Reading nanobody edits against a bacterial DUF1883 protein

The surface this nanobody covers on its target, a bacterial DUF1883 domain-containing protein, is a stretch of beta strand and the loops beside it. In the starting design, CDR3 runs along the strand, while CDR1, CDR2 and part of the framework gather around a neighboring loop. All the structures here are models of the complex, and every binding outcome is a prediction from them, with nothing measured.

Target sequence: MRKSTMNFLHSQFDGGTDSIAEITLDSQANVMLLDETNFRSYQRGSTFRYIGGWAKQSPVRLSPSHHGHWHIVVDLGGYSGQVRAGIRVFQHN

Starting nanobody: QVQLQESGGGLVQAGDSLRLSCAASGRTDSIYSMGWFRQAPGKEREFVAGIYWDDGSTHYADFVKGRFTISRDNVKNTVYLQMNSLKPEDTAVYYCAAIVVLRDGPLRVQTRYWGQGTQVTVSS

The predicted pose of the binder on its target:
């Protein structure tokens, strides 16, 4: 389980619709699951599409929409601040 | 689809105060947050302050150290930056930003919009 106190938290995995990303939060935060293309757009500050959103409750569970390489990002909606989160990925073959 | 217009910049002396305004127009019903960034010549644009539209909570960059306050007027879709105890190092172009989040089926789409910027110059 990964935890961090930083502007955003980033983790990645390979998986598909049978994978579950579980994010545990100690405070409200923006929790996003992004494919590779949209993660690159996020990094550039361009428009991007994602699964998830602002989370008021924990844990948050998200699944990819298709098989591929996926990025989990926890941030504060693009603003500075600290967030603490645990990230687990459950895979099923 | 969202236009941002900053105002209130100008030339002031160290120690003075200045109030910036940013009015949002267009498709403003999906604004998620608004905020301020700044860019001095030869430097990268940096975050100053932000405010979330849902609950009005605020965040500030460390360098602000209580000198700046962000606030909003929900009726006018306007955000303000009150800048007190200004220093020469605060000299920069200040940019308003808005983050819009829309739904696209099961997905969300985030877009950031920028204003044209307003110059703040602080002389010693």
């Amino acid at each position: 389980m990964r935890k961090s106190t930083m502007n955003f938290l980033h983790s990645q995995f390979d998986g598909g619709t049978d994978s579950i990303a579980e994010i545990t939060l100690d405070s409200q935060a923006n929790v996003m699951l992004l494919d590779e293309t949209n993660f690159r757009s996020y990094q550039r500050g361009s428009t991007f599409r994602y699964i998830g959103g602002w989370a008021k409750q924990s844990p948050v569970r998200l699944s990819p929409s298709h098989h591929g390489h996926w990025h989990i990002v926890v941030d504060l909606g693009g603003y500075s601040g600290q967030v603490r989160a645990g990230i687990r990925v459950f895979q099923h073959n | 689809q969202v236009q941002l217009q900053e105002s209130g910049g100008g030339l002031v002396q160290a120690g003075d105060s200045l109030r910036l305004s940013c009015a949002a127009s267009g498709r403003t019903d999906s604004i998620y947050s608004m905020g301020w960034f700044r860019q001095a010549p030869g430097k990268e644009r940096e975050f100053v302050a932000g405010i979330y539209w849902d609950d009005g909570s605020t965040h500030y960059a460390d360098f602000v150290k209580g000198r700046f306050t962000i606030s909003r007027d929900n009726v006018k879709n306007t955000v303000y930056l009150q800048m007190n105890s200004l220093k020469p190092e605060d000299t920069a172009v200040y940019y308003c930003a808005a983050i819009v989040v829309l739904r696209d089926g099961p997905l969300r789409v985030q877009t950031r919009y920028w204003g044209q910027g307003t110059q703040v110059t602080v002389s010693s």

Numbering is sequential along each chain, with no antibody scheme. Edited positions always belong to the binder. Each mutant is built on and compared with the reference, the best design so far.

We begin with Y52->R + V109->E. In CDR2, Y52 lies against target W54, L76 and Y79 and hydrogen bonds to the L76 backbone, while V109 in CDR3 rests on target R49. The modeled interface is plausibly more stable, and this mutant becomes the reference. R52 keeps only target W54, and the binder's M34 and D54 lose their bonds to target Y79 and K56. E109, however, meets target T47 and forms a salt bridge with R49. That charge pairing is an appealing explanation, though neither edit is tested alone.

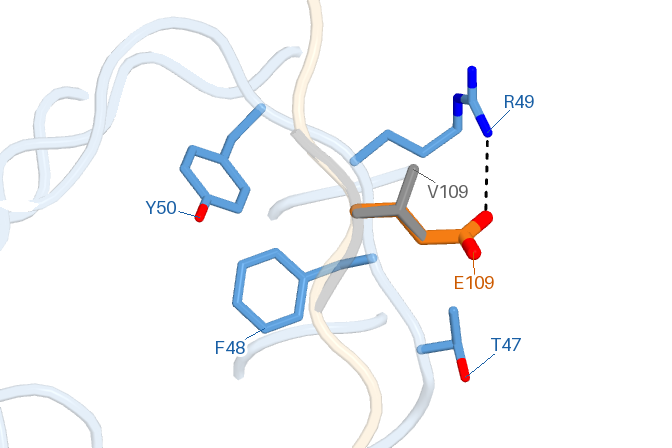
V109->E beside target T47, F48, R49 and Y50, with the old side chain gray, the new one orange and the target blue. Dashes in these pictures mark polar contacts in a single prediction; the description keeps to bonds found in a majority of the models.

Next is R52->F + R108->W. R52 sits on target W54. R108 in CDR3 lies on target Y50, pairs backbones with it and hydrogen bonds to the target G52 backbone. We'd expect binding to be much weaker than the reference's. F52 adds target G77 and W108 stays on Y50, but the bond to G52 disappears, which may be part of the cost.

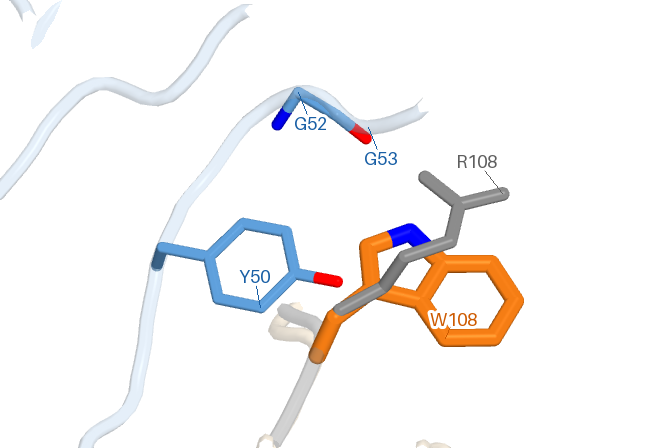
R108->W near target Y50, G52 and G53.

In S33->E + Q110->H, the CDR1 serine is hydrogen bonded to target Y79, and the CDR3 glutamine has backbone and packing contacts with target F48. The predicted outcome is a large loss. No reliable bound arrangement emerges, so there are no new contacts to explain it.

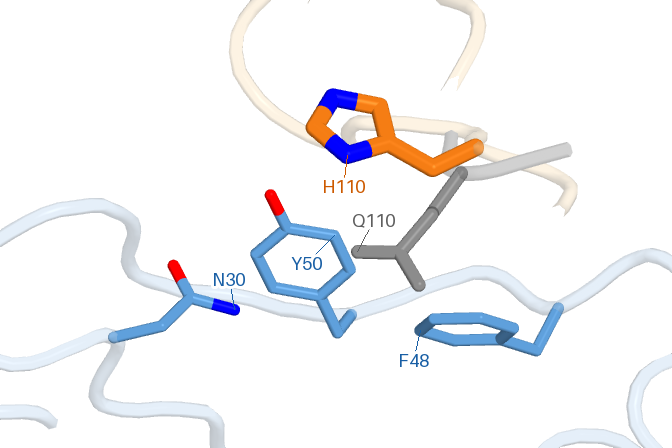
Q110->H near target N30, F48 and Y50.

V101->I + D104->F + Q110->W stays within CDR3, where V101 grazes target Y50, D104 forms a salt bridge with target R49, and Q110 holds target F48. The modeled interface is plausibly as stable as before, so the reference stays. I101 and W110 repeat the old contacts, and F104 lies against R49. The salt bridge from 104 looks dispensable here, perhaps because E109 already supplies one.

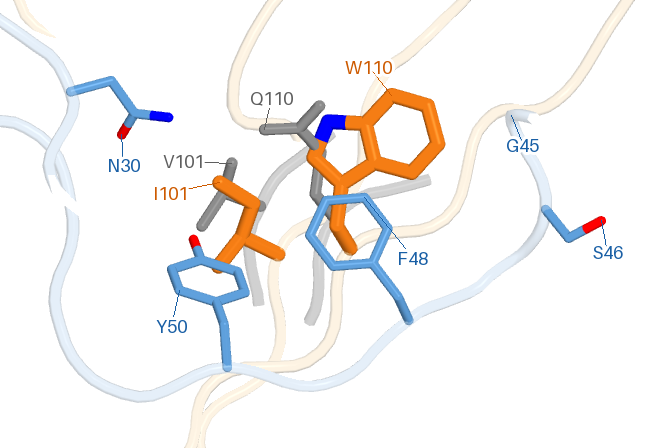
Q110->W + V101->I near target N30, F48 and Y50.

H59->D + V101->N replaces a CDR2 histidine resting on target Y79 and the valine at the edge of target Y50. We'd expect far weaker binding. N101 hydrogen bonds to Y50, but D59 leaves Y79 and only brushes target S80. Uncovering that tyrosine may cost more than the new bond returns.

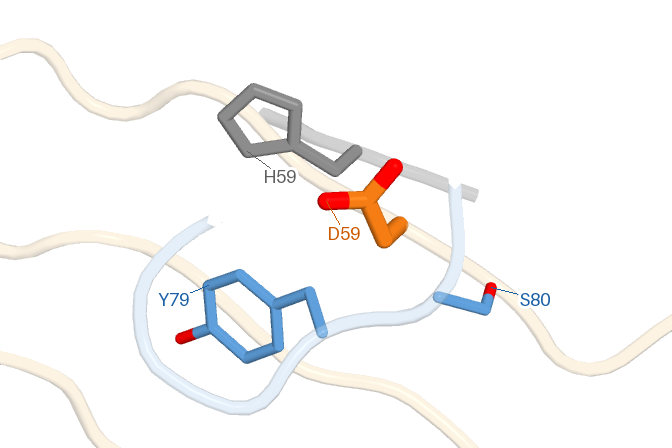
H59->D near target Y79 and S80.

With D54->L + V101->Y + T111->G, the old residues are a CDR2 aspartate just reaching target K56, the valine near target Y50, and a CDR3 threonine hydrogen bonded to target T47. Predicted engagement falls sharply, and the complex cannot be modeled with confidence. Glycine can't make the threonine's side-chain bond, but any of the three edits could be responsible.

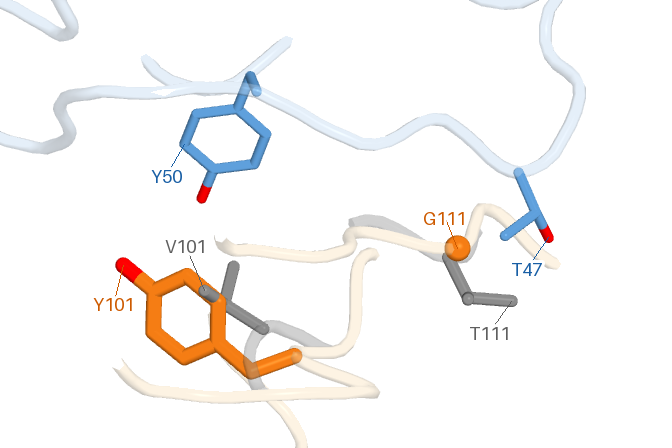
T111->G + V101->Y near target T47 and Y50.

H59->W + D104->G alters the histidine on target Y79 and the aspartate paired with target R49. The modeled interface is plausibly less stable. W59 contacts target W54 and L76 instead, and G104 holds nothing consistently. Again position 59 leaves Y79, and this time 104 offers no packing to replace its charge, so both may contribute.

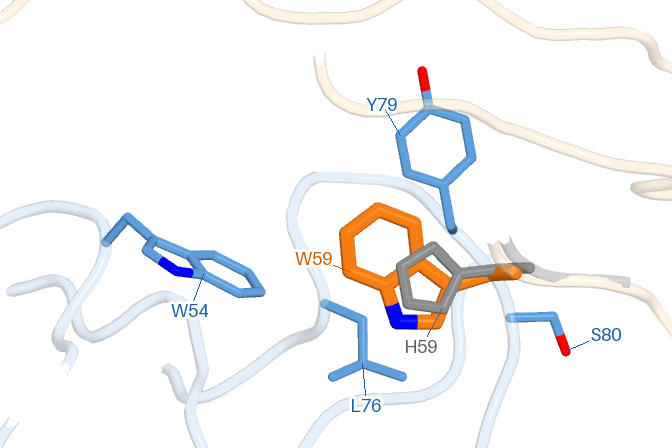
H59->W among target W54, L76, Y79 and S80.

Now take Y32->L + R52->L + E109->D. Y32 in CDR1 skims target W54 and G77, R52 lies on W54, and E109 spans target T47 and R49. We'd expect binding to be much weaker. L32 meets G77, L52 stays on W54, and the shorter D109 keeps the salt bridge but loses T47. Reach may matter at 109, although with contacts gained elsewhere, the size of the drop is hard to explain.

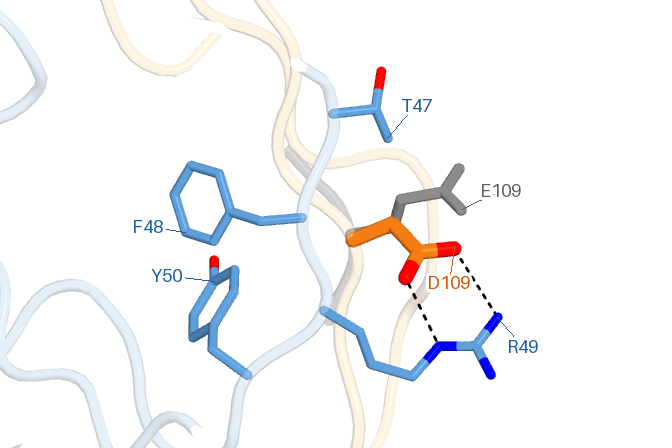
E109->D beside target T47, F48, R49 and Y50.

R52->W + L107->G changes the arginine on target W54 and a CDR3 leucine loosely touching target R49, Y50 and I51. The predicted result is a loss. W52 still meets W54, while G107 retains only a faint contact with Y50. Glycine removes hydrophobic cover and may loosen the loop.

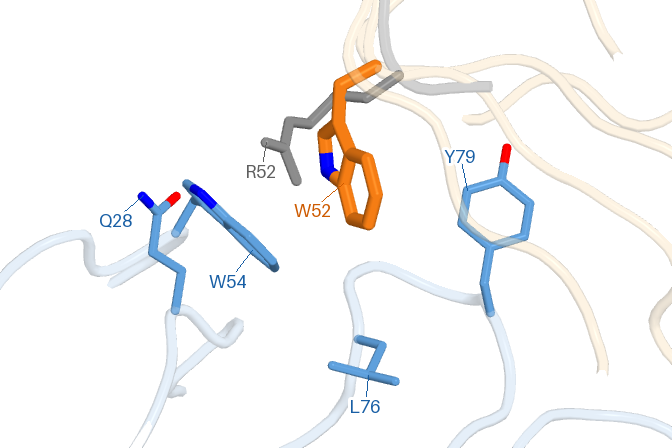
R52->W among target Q28, W54, L76 and Y79.

In M34->D + R52->Y + L107->V, M34 of CDR1 has marginal contact with target Y79, R52 is on target W54, and L107 skims the target strand. The modeled interface is plausibly less stable. D34 makes a backbone hydrogen bond to Y79, Y52 recovers target L76 and Y79, and V107 rests on target R49. These contacts don't explain the loss, but position 34 usually faces a nanobody's core, where a charge would be costly.

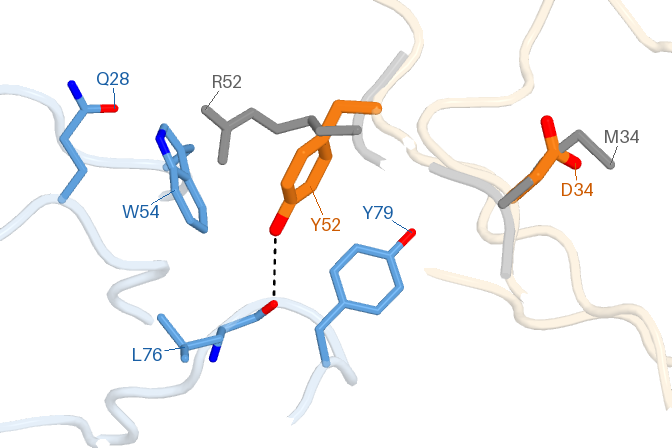
R52->Y + M34->D near target Q28, W54, L76 and Y79.

G50->F + R52->V + V101->F involves a CDR2 glycine close to target Y79, the arginine on target W54 and the valine near target Y50. We'd expect far weaker binding, and the model finds no convincing placement. Two added rings might crowd the site, but that is a guess.

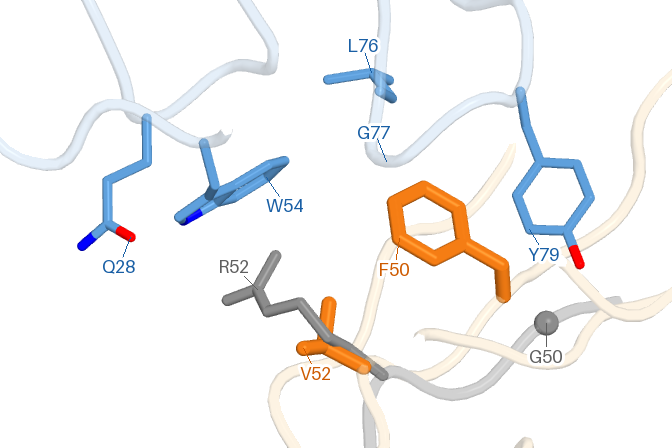
G50->F + R52->V near target W54, L76, G77 and Y79.

R52->Y + R108->P + R112->S replaces three arginines: one on target W54, one holding target Y50 and G52, and one in CDR3 with no persistent partner. Predicted engagement declines. Y52 adds target L76 and Y79, and S112 remains free. P108 keeps Y50 but, like tryptophan before it, loses the G52 bond, which again suggests that bond is useful.

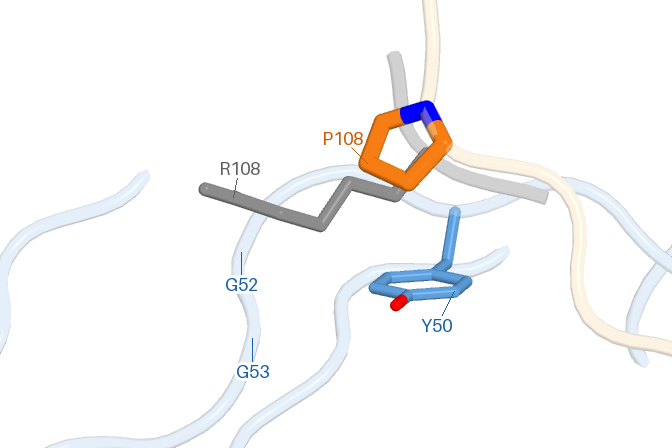
R108->P near target Y50, G52 and G53.

M34->L + R112->T changes the methionine just touching target Y79 and that unpartnered arginine. The modeled interface is plausibly less stable. L34 forms a backbone hydrogen bond to Y79, T112 makes no lasting contact, and the binder's Q110 and T111 gain contacts along the strand. Nothing in these contacts accounts for the decline.

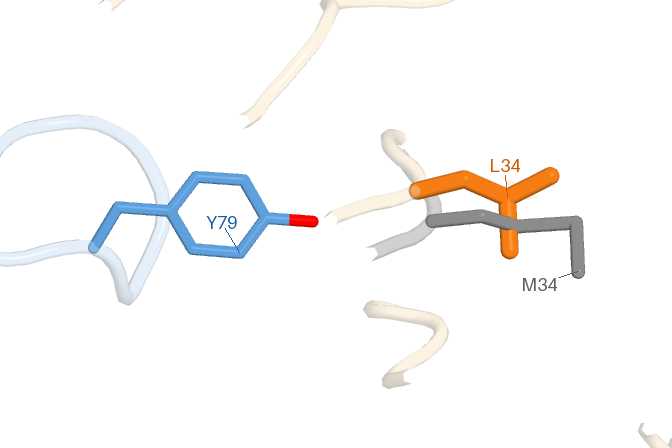
M34->L beside target Y79.

R52->Y + D104->E + E109->D swaps the arginine on target W54 and both acids paired with target R49. We'd expect much weaker binding, with no trustworthy complex to inspect. Both negative charges survive, so keeping those charges is apparently not enough.

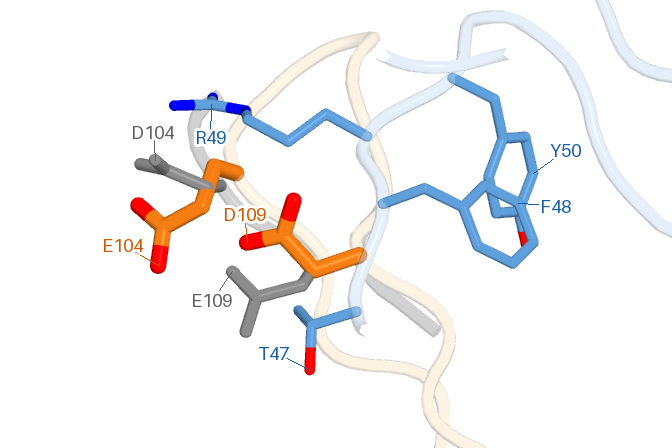
E109->D + D104->E beside target T47, F48, R49 and Y50.

In Y32->L + S33->T + Q110->E, the old residues skim target W54 and G77, hydrogen bond to target Y79, and hold target F48, respectively. The predicted loss is large. L32 drifts out of contact, T33 behaves like serine, and E110 keeps F48 while adding a hydrogen bond to target Y50. Elsewhere, binder R103 approaches the like-charged target R49, and binder R108 loses its bond to target G52. Either shift could outweigh the gain.

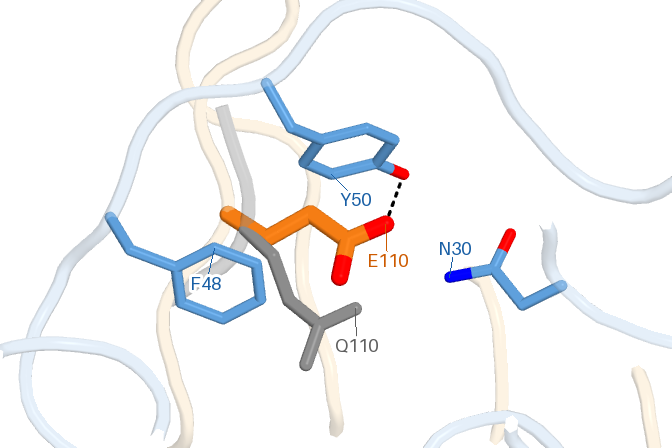
Q110->E near target N30, F48 and Y50.

I51->Q + D104->F + Q110->W combines an edit in CDR2, where I51 is only just in contact with target Y79, with changes to the aspartate on target R49 and the glutamine on target F48. The modeled interface is plausibly more stable, and all three edits enter the reference. Q51 makes a backbone hydrogen bond to Y79, W110 covers target F48 and Y50, and F104 has no stable partner. Binder D54 regains target K56, and binder R52 reaches Y79 as S33 loses its bond there. The same two CDR3 edits were neutral alongside V101->I, so Q51 may make the difference, perhaps by repositioning CDR2.

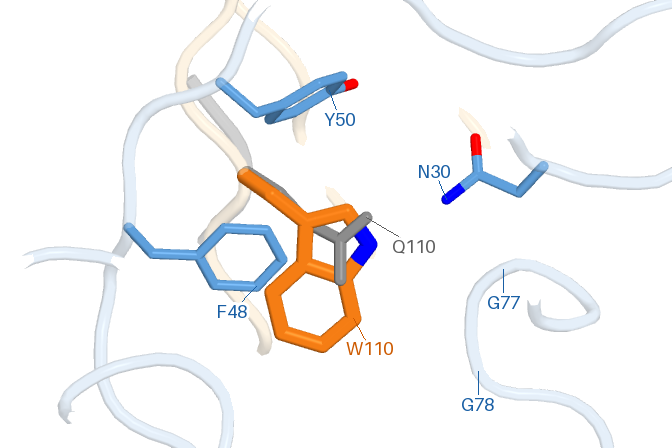
Q110->W among target N30, F48, Y50, G77 and G78.

D55->S + E109->Y removes a CDR2 aspartate paired with target K56 and the glutamate on target T47 and R49. We'd expect far weaker binding than the new reference's, and the pose becomes uncertain. Leaving these positive side chains without their salt bridges is a likely cause.

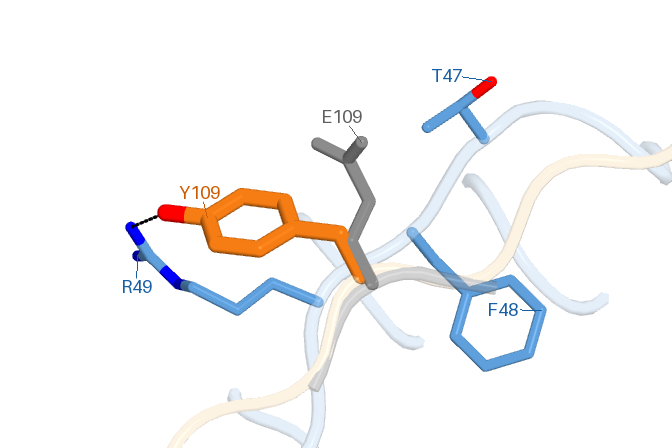
E109->Y beside target T47, F48 and R49.

For Y32->D + G50->P + R108->N, Y32 brushes target N30 and W54, G50 grazes target Y79, and R108 holds target Y50 and G52. Predicted engagement improves, and the reference takes all three edits. D32 has no regular partner, while N108 preserves the arginine's contacts, G52 included. P50 presses against Y79, joined by binder S33 and framework F37. Binder R52 leaves Y79 and its unfavorable spot near target K56. A snugger pocket for the tyrosine and less repulsion may both help, though the credit can't be divided.

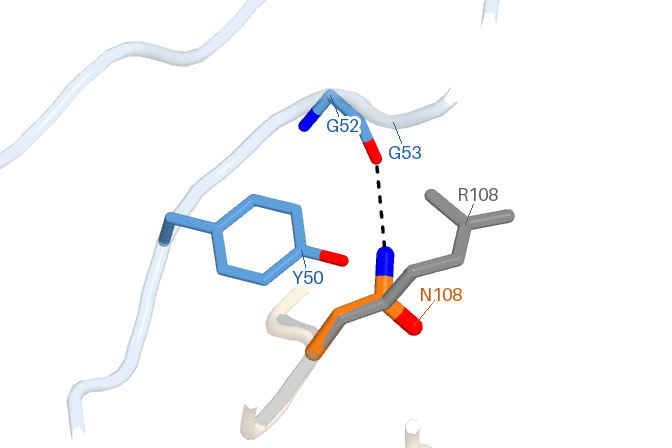
R108->N near target Y50, G52 and G53.

H59->E + E109->Y + W110->Y changes a histidine now hydrogen bonded to the target S80 backbone, the glutamate on target T47 and R49, and the tryptophan covering target F48, Y50 and G77. The modeled interface is plausibly much less stable, and no dependable pose appears. Both mutants carrying Y109 behave this way, which casts suspicion on losing the glutamate without isolating it.

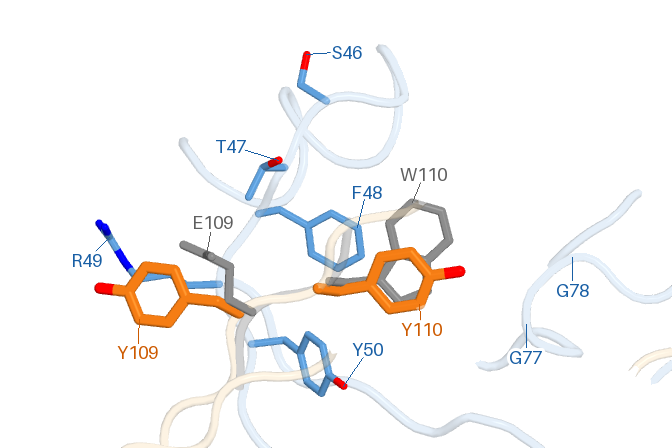
W110->Y + E109->Y near target T47, F48, R49, Y50 and G77.

The best design overall carries Y32->D + G50->P + I51->Q + Y52->R + D104->F + R108->N + V109->E + Q110->W. Its interface is modeled with confidence, and it is predicted to bind far better than the start.

Final nanobody: QVQLQESGGGLVQAGDSLRLSCAASGRTDSIDSMGWFRQAPGKEREFVAPQRWDDGSTHYADFVKGRFTISRDNVKNTVYLQMNSLKPEDTAVYYCAAIVVLRFGPLNEWTRYWGQGTQVTVSS

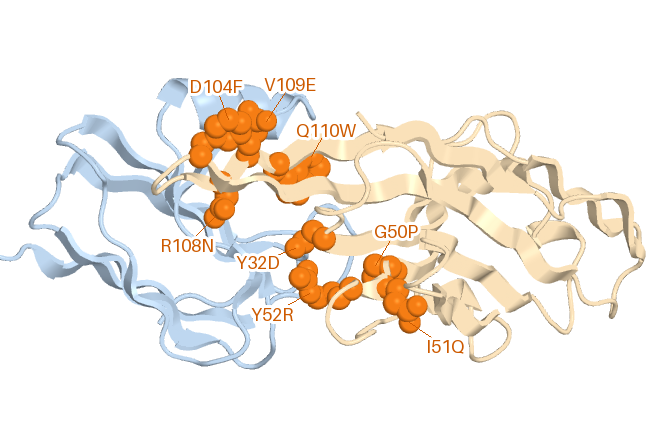
The whole final complex, with the target pale blue, the binder pale orange and side chains that differ from the start as orange spheres.

Along the target's strand, the predictions favor a CDR3 that pairs backbones with target F48 and Y50 through binder positions 110 and 108. They favor a side chain at 108 that can hydrogen bond to target G52, as asparagine and arginine do, and glutamate at 109 to reach both target T47 and R49. Tryptophan at 110 gives broad cover, while binder F104 and L107 lie over target R49 and binder T111 bonds to target T47.

Around target Y79, they favor a close pocket of small and nonpolar side chains, made by binder S33, F37, F47, P50 and I99. Nearby, they favor histidine at 59 by target S80, arginine at 52 on target W54, and aspartates at 54 and 55 facing target K56.

The changes to avoid, bearing in mind that each came with other edits, are aspartate or tyrosine at 109, tryptophan or proline at 108, glycine at 104, 107 or 111, and replacing binder M34, R52 or H59. Extra contacts alone are a poor guide here, since several mutants gain them and are still predicted to bind more weakly.